# Fitting a nanobody to the loops of a ferredoxin

How do you grip a surface made mostly of loops, where greasy side chains, charges and exposed backbone lie side by side? That is the problem posed by this site on a 2Fe-2S ferredoxin-type domain-containing protein from Hymenobacteraceae.

The target sequence: MPNLVVQNLANRVVKVAQGQTLLKALQADYIDWMHACGAKGRCTTCRLVVVEGLQHFGPLTESEEKCRAKGRLNDNERLACQCTLTGGDAIGLVPEQTKLPHLTYTD

The starting nanobody: QLQLVESGGGLVQAGGSMRLSCAASGSIDHYLFGWHRQAPGKQRELVAAIFGSFTDYDDSVKGRFTISRDNTKNTVYLQMNSLKVEDTAVYYCARNSYRNYKEEFYWGQGTQVTVSS

The predicted pose of the binder on its target:
């Protein structure tokens, strides 16, 4: 079972089940994460910046491809509500713009 | 108890403009606010979101709609320009803090926007 490490949440380790989206895994581990469109891939508020292990993510979804084509999603970013881990562990960050005020970030 | 009250809706011709307001009974700082809309027979969908200085728009309205806020009036706005018949819907203001690992929206009662040709 791959692990996601959220580096700027004090290196919090989150287990990601096969086929589980990162957002579902984060929620199951009681981590608040912004997702304004309701996890439909129509917004970028659920963005994760990937520090390491980008090759371990499942393929881009159609929603992610659309966001990237429009310049709303960078090459090192995935939408947590859309993406999965299939090939191993990853390290990611919460973007500055979507940090929640009730959480303490370590960067 | 938090209250969100939308206003500014009505009838407008295609190509026209309209500004919606969402007055909150408390501070709007530190919360994500969104304008959502629900057309007949469709699900409620996010149109625009604002959080601090960060904004995000659905592709169907980007370049035509602008979300903004006035913290001194505890009010969130949606400026809608170049309106199309497809923009006809009930528009809802919503707030979320994303506390407690769940999606918990506080909703206004909505304001009708009707765009005629």
């Amino acid at each position: 079972m791959p692990n996601l490490v959220v580096q700027n949440l004090a290196n919090r380790v989150v287990k990601v089940a096969q086929g589980q989206t990162l957002l579902k895994a984060l929620q199951a581990d009681y981590i608040d994460w912004m997702h304004a469109c309701g996890a439909k891939g129509r917004c970028t508020t659920c963005r994760l910046v990937v520090v390491e292990g980008l090759q371990h993510f499942g393929p881009l979804t159609e929603s992610e491809e659309k966001c990237r084509a429009k310049g709303r999603l960078n090459d090192n970013e995935r939408l947590a509500c859309q993406c999965t881990l299939t090939g191993g562990d990853a390290i990611g960050l919460v973007p500055e713009q979507t940090k929640l005020p009730h959480l303490t970030y370590t960067d | 108890q938090l209250q969100l009250v939308e206003s500014g809706g009505g009838l407008v011709q295609a190509g026209g403009s309209m500004r919606l307001s969402c007055a909150a009974s408390g501070s709007i700082d530190h919360y994500l606010f969104g304008w959502h809309r629900q057309a007949p027979g469709k699900q409620r969908e996010l149109v625009a979101a604002i959080f601090g200085s960060f904004t995000d728009y659905d592709d169907s309205v980007k370049g035509r709609f602008t979300i903004s806020r006035d913290n001194t009036k505890n009010t969130v706005y949606l400026q809608m320009n170049s309106l199309k018949v497809e923009d006809t819907a009930v528009y809802y203001c919503a707030r979320n803090s994303y506390r407690n690992y769940k999606e918990e929206f506080y909703w206004g009662q909505g304001t009708q926007v009707t765009v005629s040709s």

Every structure here, and every verdict on binding, comes from computation rather than measurement. Numbering runs sequentially along each chain, not by an antibody scheme. Each mutant is built on and compared with the reference, the best design so far.

## 1. N96E

Would the nanobody bind better or worse after N96E? Far worse, by prediction. Its Asn96, in CDR3, has no steady target contact, yet glutamate leaves the complex without a reliable pose. A longer, charged side chain may disturb the loop, but the contacts offer no explanation.

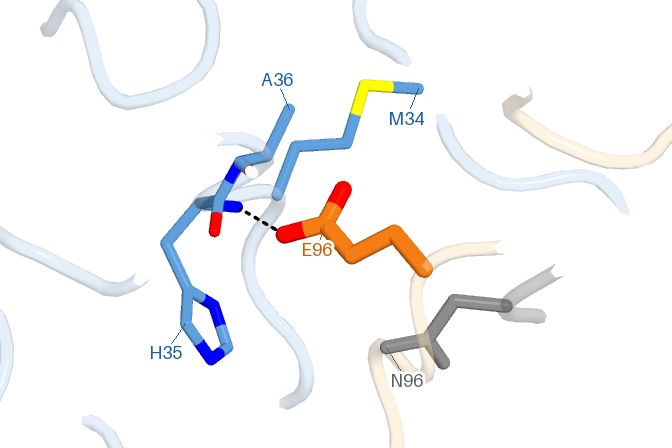
N96E near target Met34, His35 and Ala36, with the old side chain gray, the new one orange and target residues blue. Only one of the repeated predictions is pictured each time, with dashes for its possible hydrogen bonds; the text goes by what most predictions agree on, which may be fewer bonds.

## 2. D58G + Y98F

What is the effect of D58G + Y98F? Neutral, as modelled. The binder loses Asp58's salt bridge to target Arg42 and Tyr98's hydrogen bond to the target's Ala36 backbone, while Phe98 still lies against target Met34, His35 and Leu100. The pose shifts, and new CDR1 contacts may compensate. Neither mutation is kept.

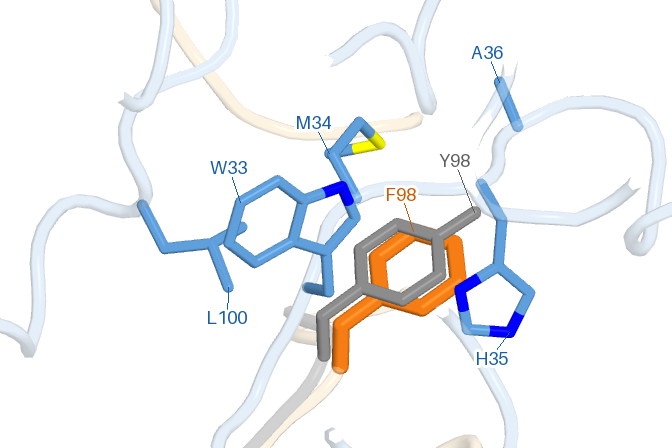
Y98F beside target Met34, His35, Ala36 and Leu100.

## 3. Y57D + R99W

What happens to binding with Y57D + R99W? It is predicted to fall sharply. In the reference, binder Tyr57 bonds through its backbone to target Arg72, and binder Arg99 rests against target His102. The mutant cannot be placed with confidence, and either mutation could be responsible.

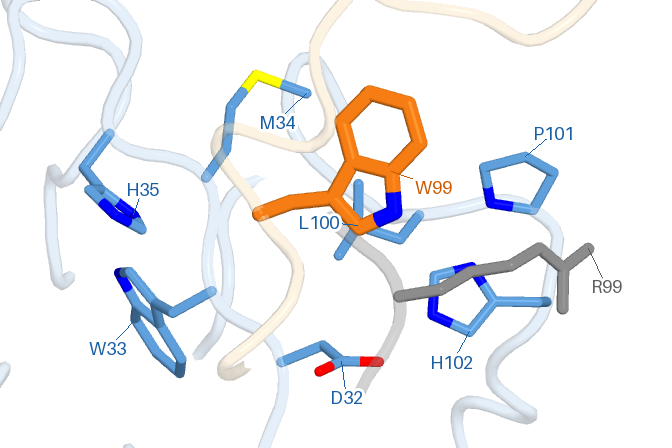
R99W laid onto the earlier pose, near target Asp32, Trp33 and His102.

## 4. D56Q + Y101M

How would D56Q + Y101M change engagement with the target? It is expected to weaken it. Binder Gln56 keeps aspartate's hydrogen bonds to target Thr44 but, being neutral, loses the salt bridge to Arg72. Binder Met101 touches more of the target around Tyr30 than tyrosine does. The lost charge is a plausible cause, though not isolated.

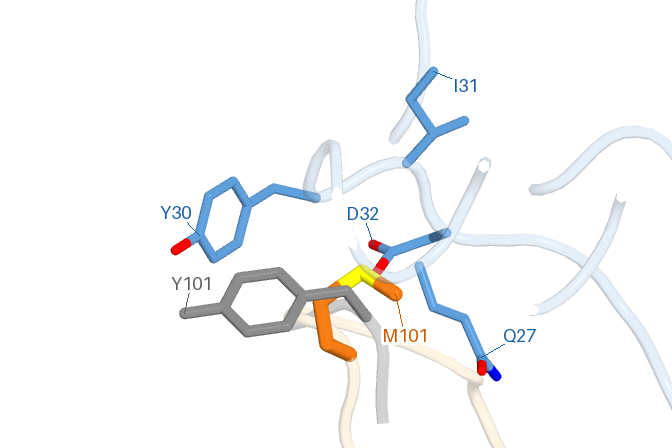
Y101M beside target Gln27, Tyr30, Ile31 and Asp32.

## 5. D29S + Y101G

Would binding suffer with D29S + Y101G? No, it is predicted to improve, and this mutant becomes the reference. Binder position 29 has no steady contact either way. Gly101 gives up tyrosine's packing against target Tyr30 but keeps the backbone hydrogen bond to Asp32.

Nearby, binder Tyr98 trades its bond to target Ala36 for bonds to His35 and His102. Glycine's flexibility may let CDR3 settle differently, although this pair cannot assign the credit.

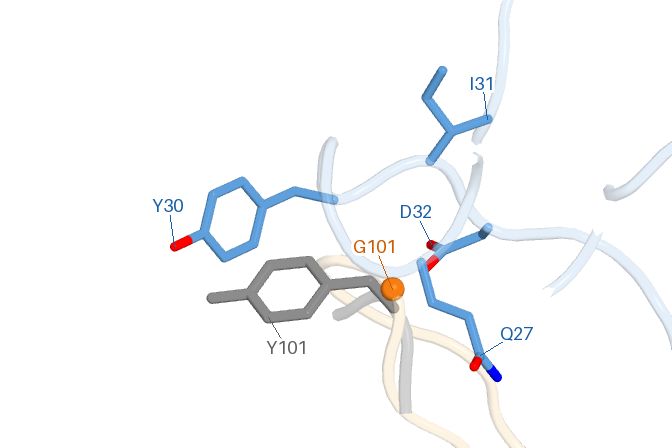
Y101G beside target Tyr30 and Asp32.

## 6. K102Q

Is binding better or worse after K102Q? Neither: it is computed to be similar. Binder Lys102 only grazes target Asp32, and glutamine grazes Gln27 and Asp32, as befits a peripheral position. Despite a new backbone hydrogen bond from binder Gly101 to target Gln27, the reference stands.

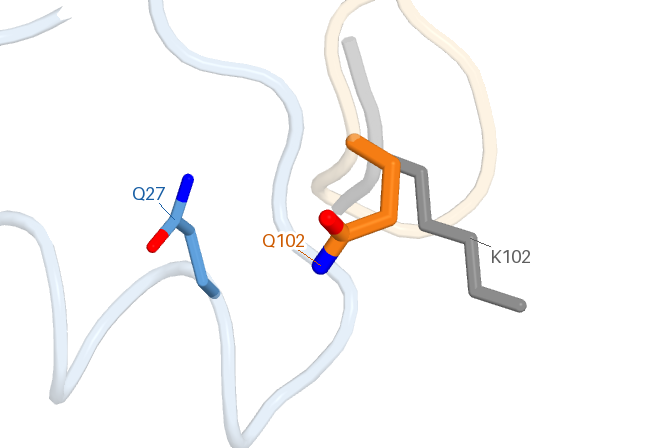
K102Q near target Gln27.

## 7. S97D + E103K

What effect does S97D + E103K have? Negative, in the model. Binder position 97 makes no steady contact before or after. Lys103 lies against target His35, as glutamate does, and adds a hydrogen bond to its backbone. That added contact does not explain the decline.

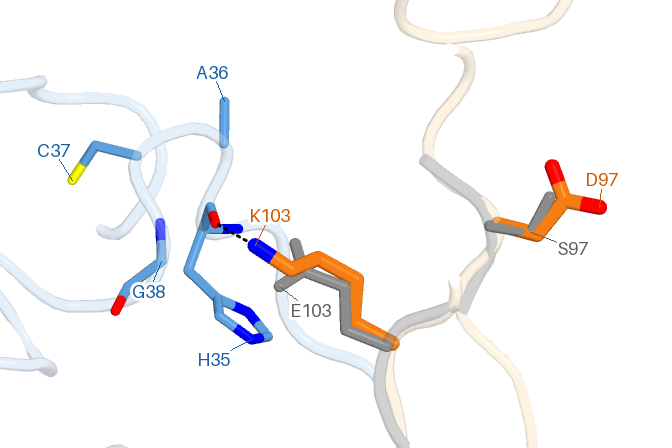
E103K and S97D near target His35, Ala36, Cys37 and Gly38.

## 8. G101T

If we introduce G101T, what happens? Predicted binding drops steeply. Binder residue 101 loses its backbone hydrogen bond to target Asp32, and binder Tyr98 loses its hold on target His35, despite new contacts elsewhere. Branched threonine may be unable to follow the backbone path that glycine takes.

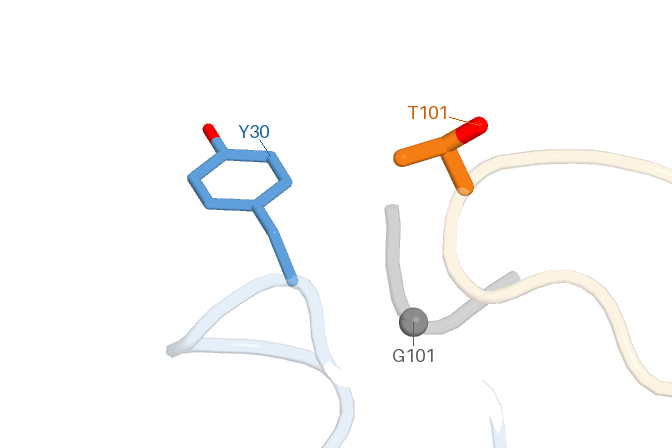
G101T near target Tyr30, with the old binder laid onto the new pose.

## 9. F51M + D58F

What does F51M + D58F do to engagement? It weakens in the prediction. Binder Phe51 spans target Met34 and Pro101, whereas methionine reaches only Met34. Binder Phe58 replaces a salt bridge to target Arg42 with simple packing. Mutant 2 tolerates losing that bridge, so the missing ring at 51 or the added bulk at 58 may matter more.

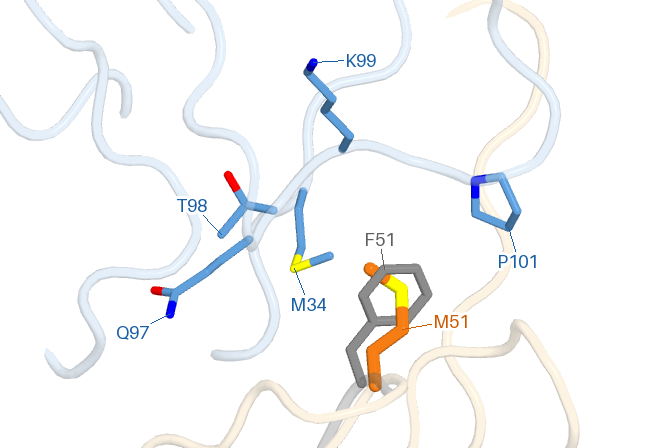
F51M beside target Met34 and Pro101.

## 10. L32F

Would L32F hurt binding? Yes, badly, according to the prediction. Binder Leu32 nestles against target Met34 and Ala36, and with phenylalanine no dependable pose emerges. Both side chains are hydrophobic, so the likely trouble is fitting a larger, rigid ring.

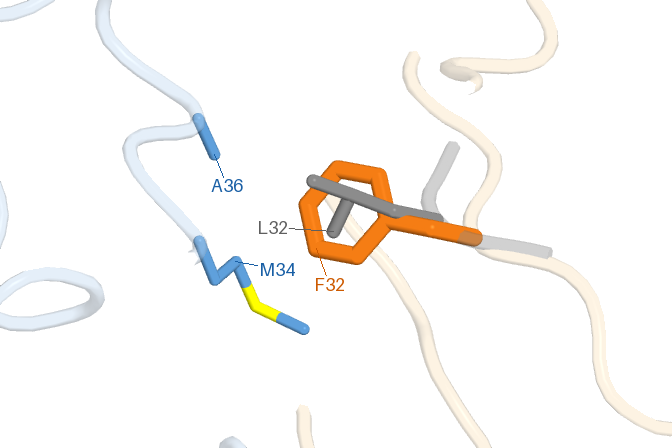
L32F beside target Met34 and Ala36.

## 11. N100P

Does N100P make a better or worse binder? Much worse, as computed. Binder Asn100 makes a backbone hydrogen bond to target Asp32. Proline, which restricts the backbone and has no amide hydrogen, loses that bond and leans on target Gln27 and Tyr30 instead. Binder Tyr98 also leaves target His35, suggesting wider disruption of CDR3.

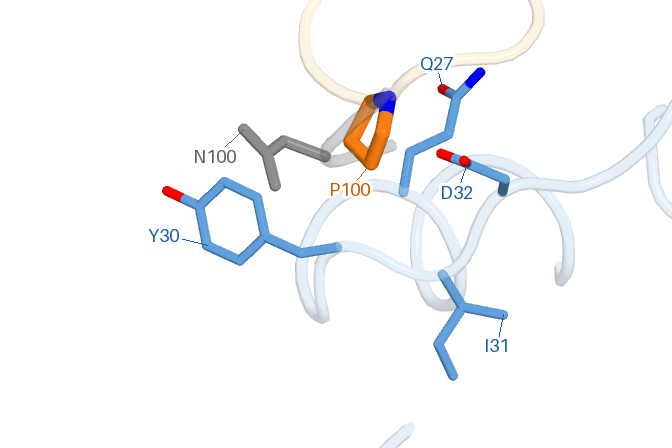
N100P near target Gln27, Tyr30 and Asp32, with the old binder laid onto the new pose.

## 12. A49T

What is the net effect of A49T? Neutral, by prediction, so it is not kept. Either side chain merely brushes target Ala36. The pose shifts, costing binder Glu45 its salt bridge to target Arg42 while bringing binder Tyr31 against target Pro101. Such exchanges may cancel out.

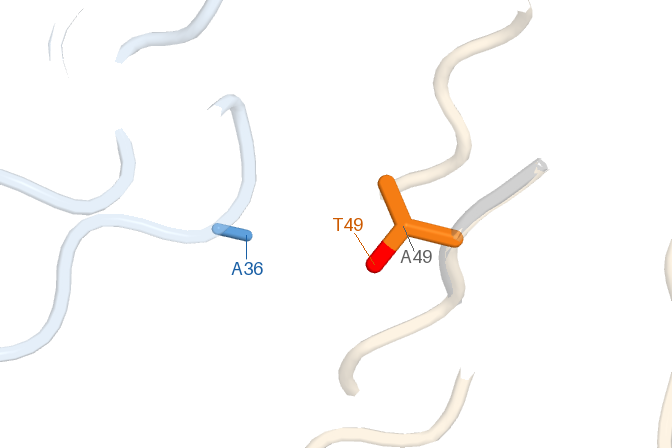
A49T near target Ala36, with the old binder laid onto the new pose.

## 13. F54G

What becomes of binding after F54G? It is expected to decrease. Binder Phe54 covers target Thr45, Gln97 and Thr98, and glycine has no side chain to replace it. Binder Phe51 picks up target Thr45 and Gln97 but lets go of Pro101, suggesting that one ring cannot do both jobs.

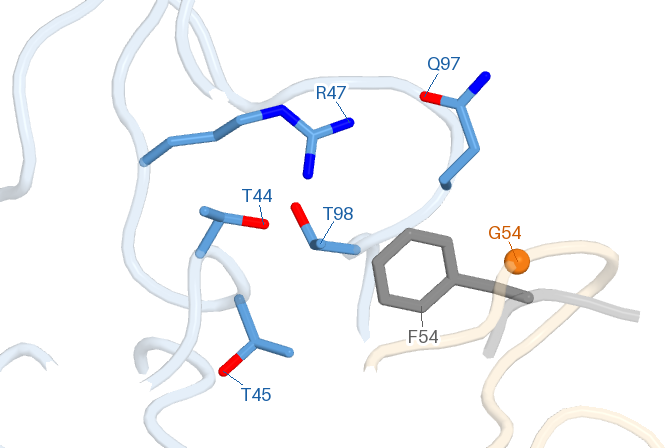
F54G beside target Thr45, Gln97 and Thr98.

## 14. S97D

How does S97D alone alter engagement? It strengthens it in the model, and joins the reference. Like serine, binder Asp97 has no steady target contact, but neighbouring Asn96 gains a hydrogen bond to the target's Ala36 backbone. The benefit may come through loop shape. It also points to E103K as the liability in mutant 7.

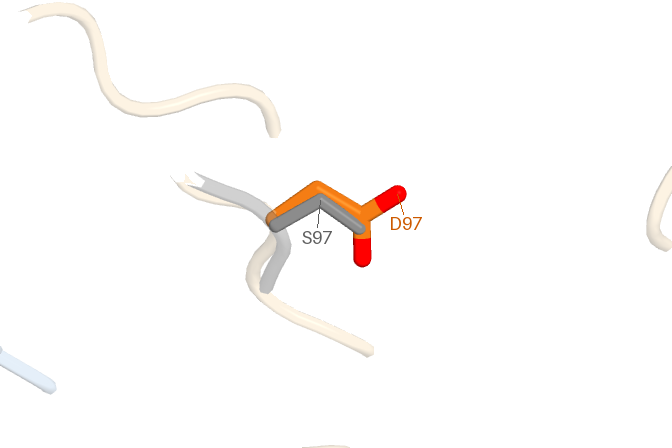
S97D, with no target residue close enough to draw.

## 15. F105V

If F105V is made, does binding suffer? No, predicted binding improves, and valine is carried forward. Binder Phe105 only skims target Ala36, and valine makes no steady contact. Binder Gly101 gains a backbone-to-backbone hydrogen bond with target Tyr30, while the new bond from binder Asn96 disappears. Trimming the ring may give CDR3 room to settle.

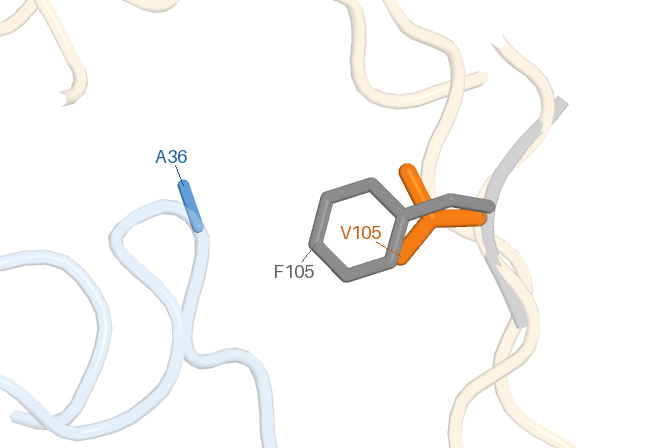
F105V near target Ala36.

## 16. F33V + G101Y

Would binding be better or worse with F33V + G101Y? Far worse, as modelled. Binder position 33 has no steady contact in either form. Tyr101 packs against target Tyr30 and keeps the bond to Asp32, but loses glycine's backbone pairing with Tyr30. Either mutation could contribute.

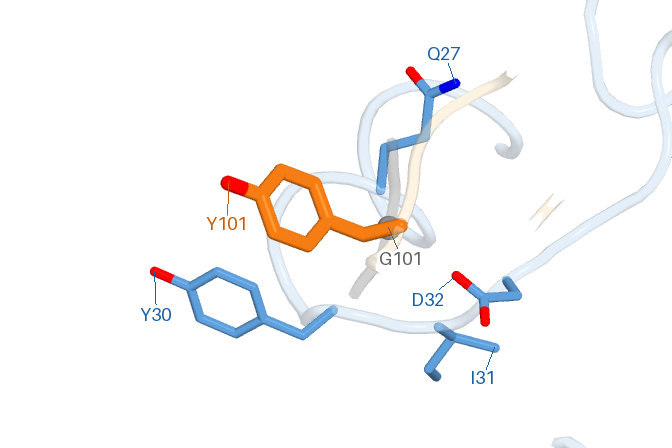
G101Y beside target Tyr30 and Asp32.

## 17. G101Y

What effect does G101Y have by itself? A strongly negative one, by prediction, even without F33V. Packing against target Tyr30 and Ile31 replaces the backbone pairing with Tyr30, and binder Arg99 loses its backbone bond to target Asp32. This supports glycine as the useful mutation in mutant 5: close backbone approach seems worth more here than aromatic contact.

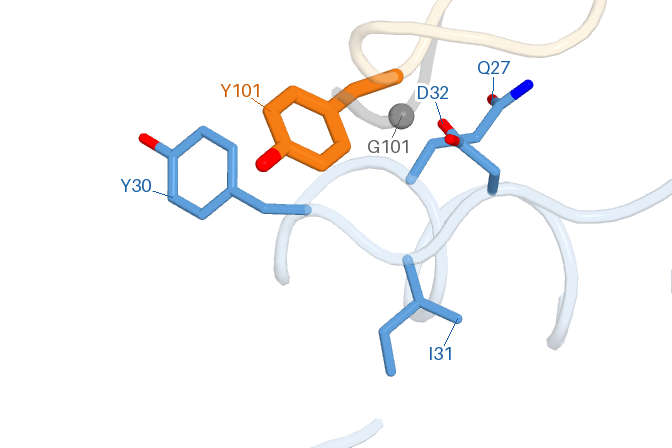
G101Y beside target Tyr30, Ile31 and Asp32.

## 18. D56Q + G101I

Suppose we make D56Q + G101I: what happens? Computed binding falls heavily, leaving no trustworthy pose. The mutant removes the charge that binder Asp56 offers target Arg72, and puts a branched side chain where binder Gly101 meets target Tyr30 and Asp32. Both echo earlier setbacks, but their shares cannot be separated.

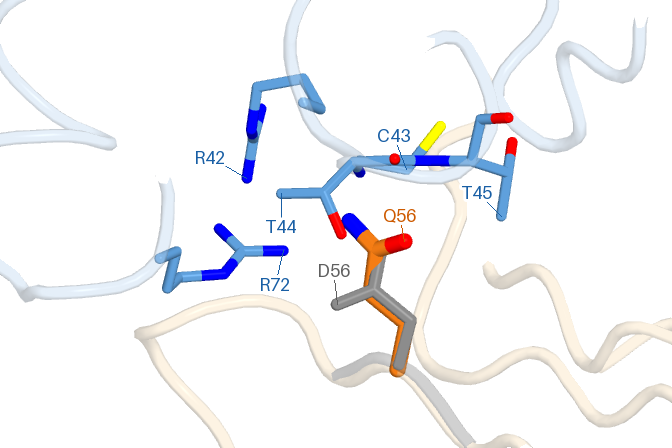
D56Q laid onto the earlier pose, near target Cys43, Thr44 and Arg72.

## 19. N100Q + G101F

How would N100Q + G101F affect engagement? It is predicted to weaken it greatly. Binder Gln100 preserves the backbone bond to target Asp32. Phe101 rests against target Tyr30 but loses glycine's backbone bonds to Tyr30 and Asp32, making it the likelier culprit.

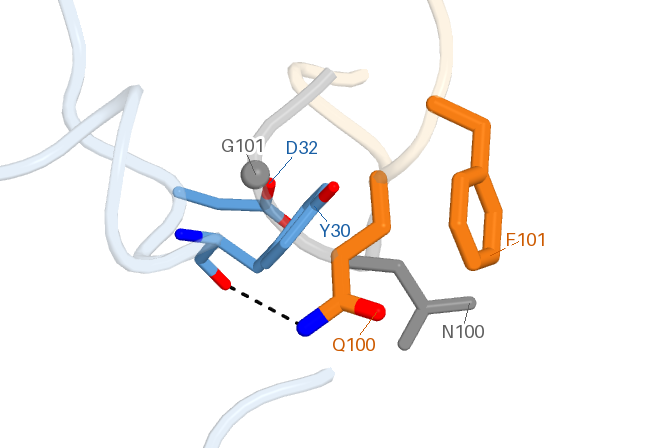
G101F and N100Q near target Tyr30 and Asp32, with the old binder laid onto the new pose.

## What this target wants

The best design is mutant 15, carrying D29S + S97D + Y101G + F105V. It is predicted to bind far better than the start, with a confidently modelled interface.

Its sequence: QLQLVESGGGLVQAGGSMRLSCAASGSISHYLFGWHRQAPGKQRELVAAIFGSFTDYDDSVKGRFTISRDNTKNTVYLQMNSLKVEDTAVYYCARNDYRNGKEEVYWGQGTQVTVSS

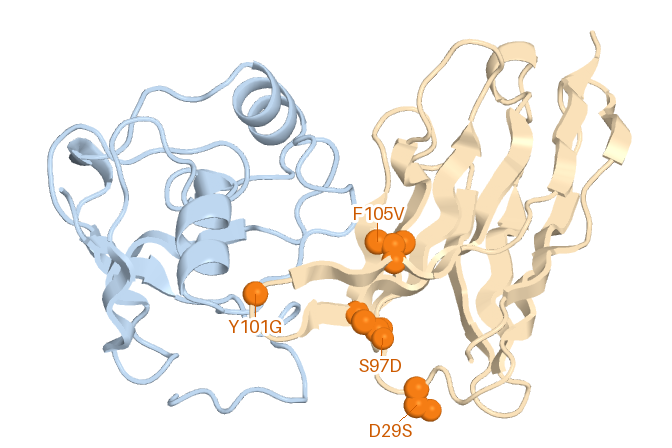
The final complex, with the target pale blue, the binder pale orange and side chains that differ from the start as orange spheres.

The predictions favor a hydrophobic centre: binder Leu32 against target Met34 and Ala36, with aromatic rings at binder positions 51, 54 and 98. Beside it, they favor an acidic binder Asp56, which bonds to target Thr44 and pairs with Arg72. The salt bridges to target Arg42 appear individually more negotiable.

In CDR3, they favor backbone contact, with binder residues 99 to 101 bonding to target Asp32 and glycine at 101 pairing with target Tyr30. Binder Asp97 and Val105 seem to help indirectly. The mutations to avoid are branched or aromatic residues at binder position 101, proline at 100, glutamate at 96, phenylalanine at 32, glycine at 54 and probably lysine at 103.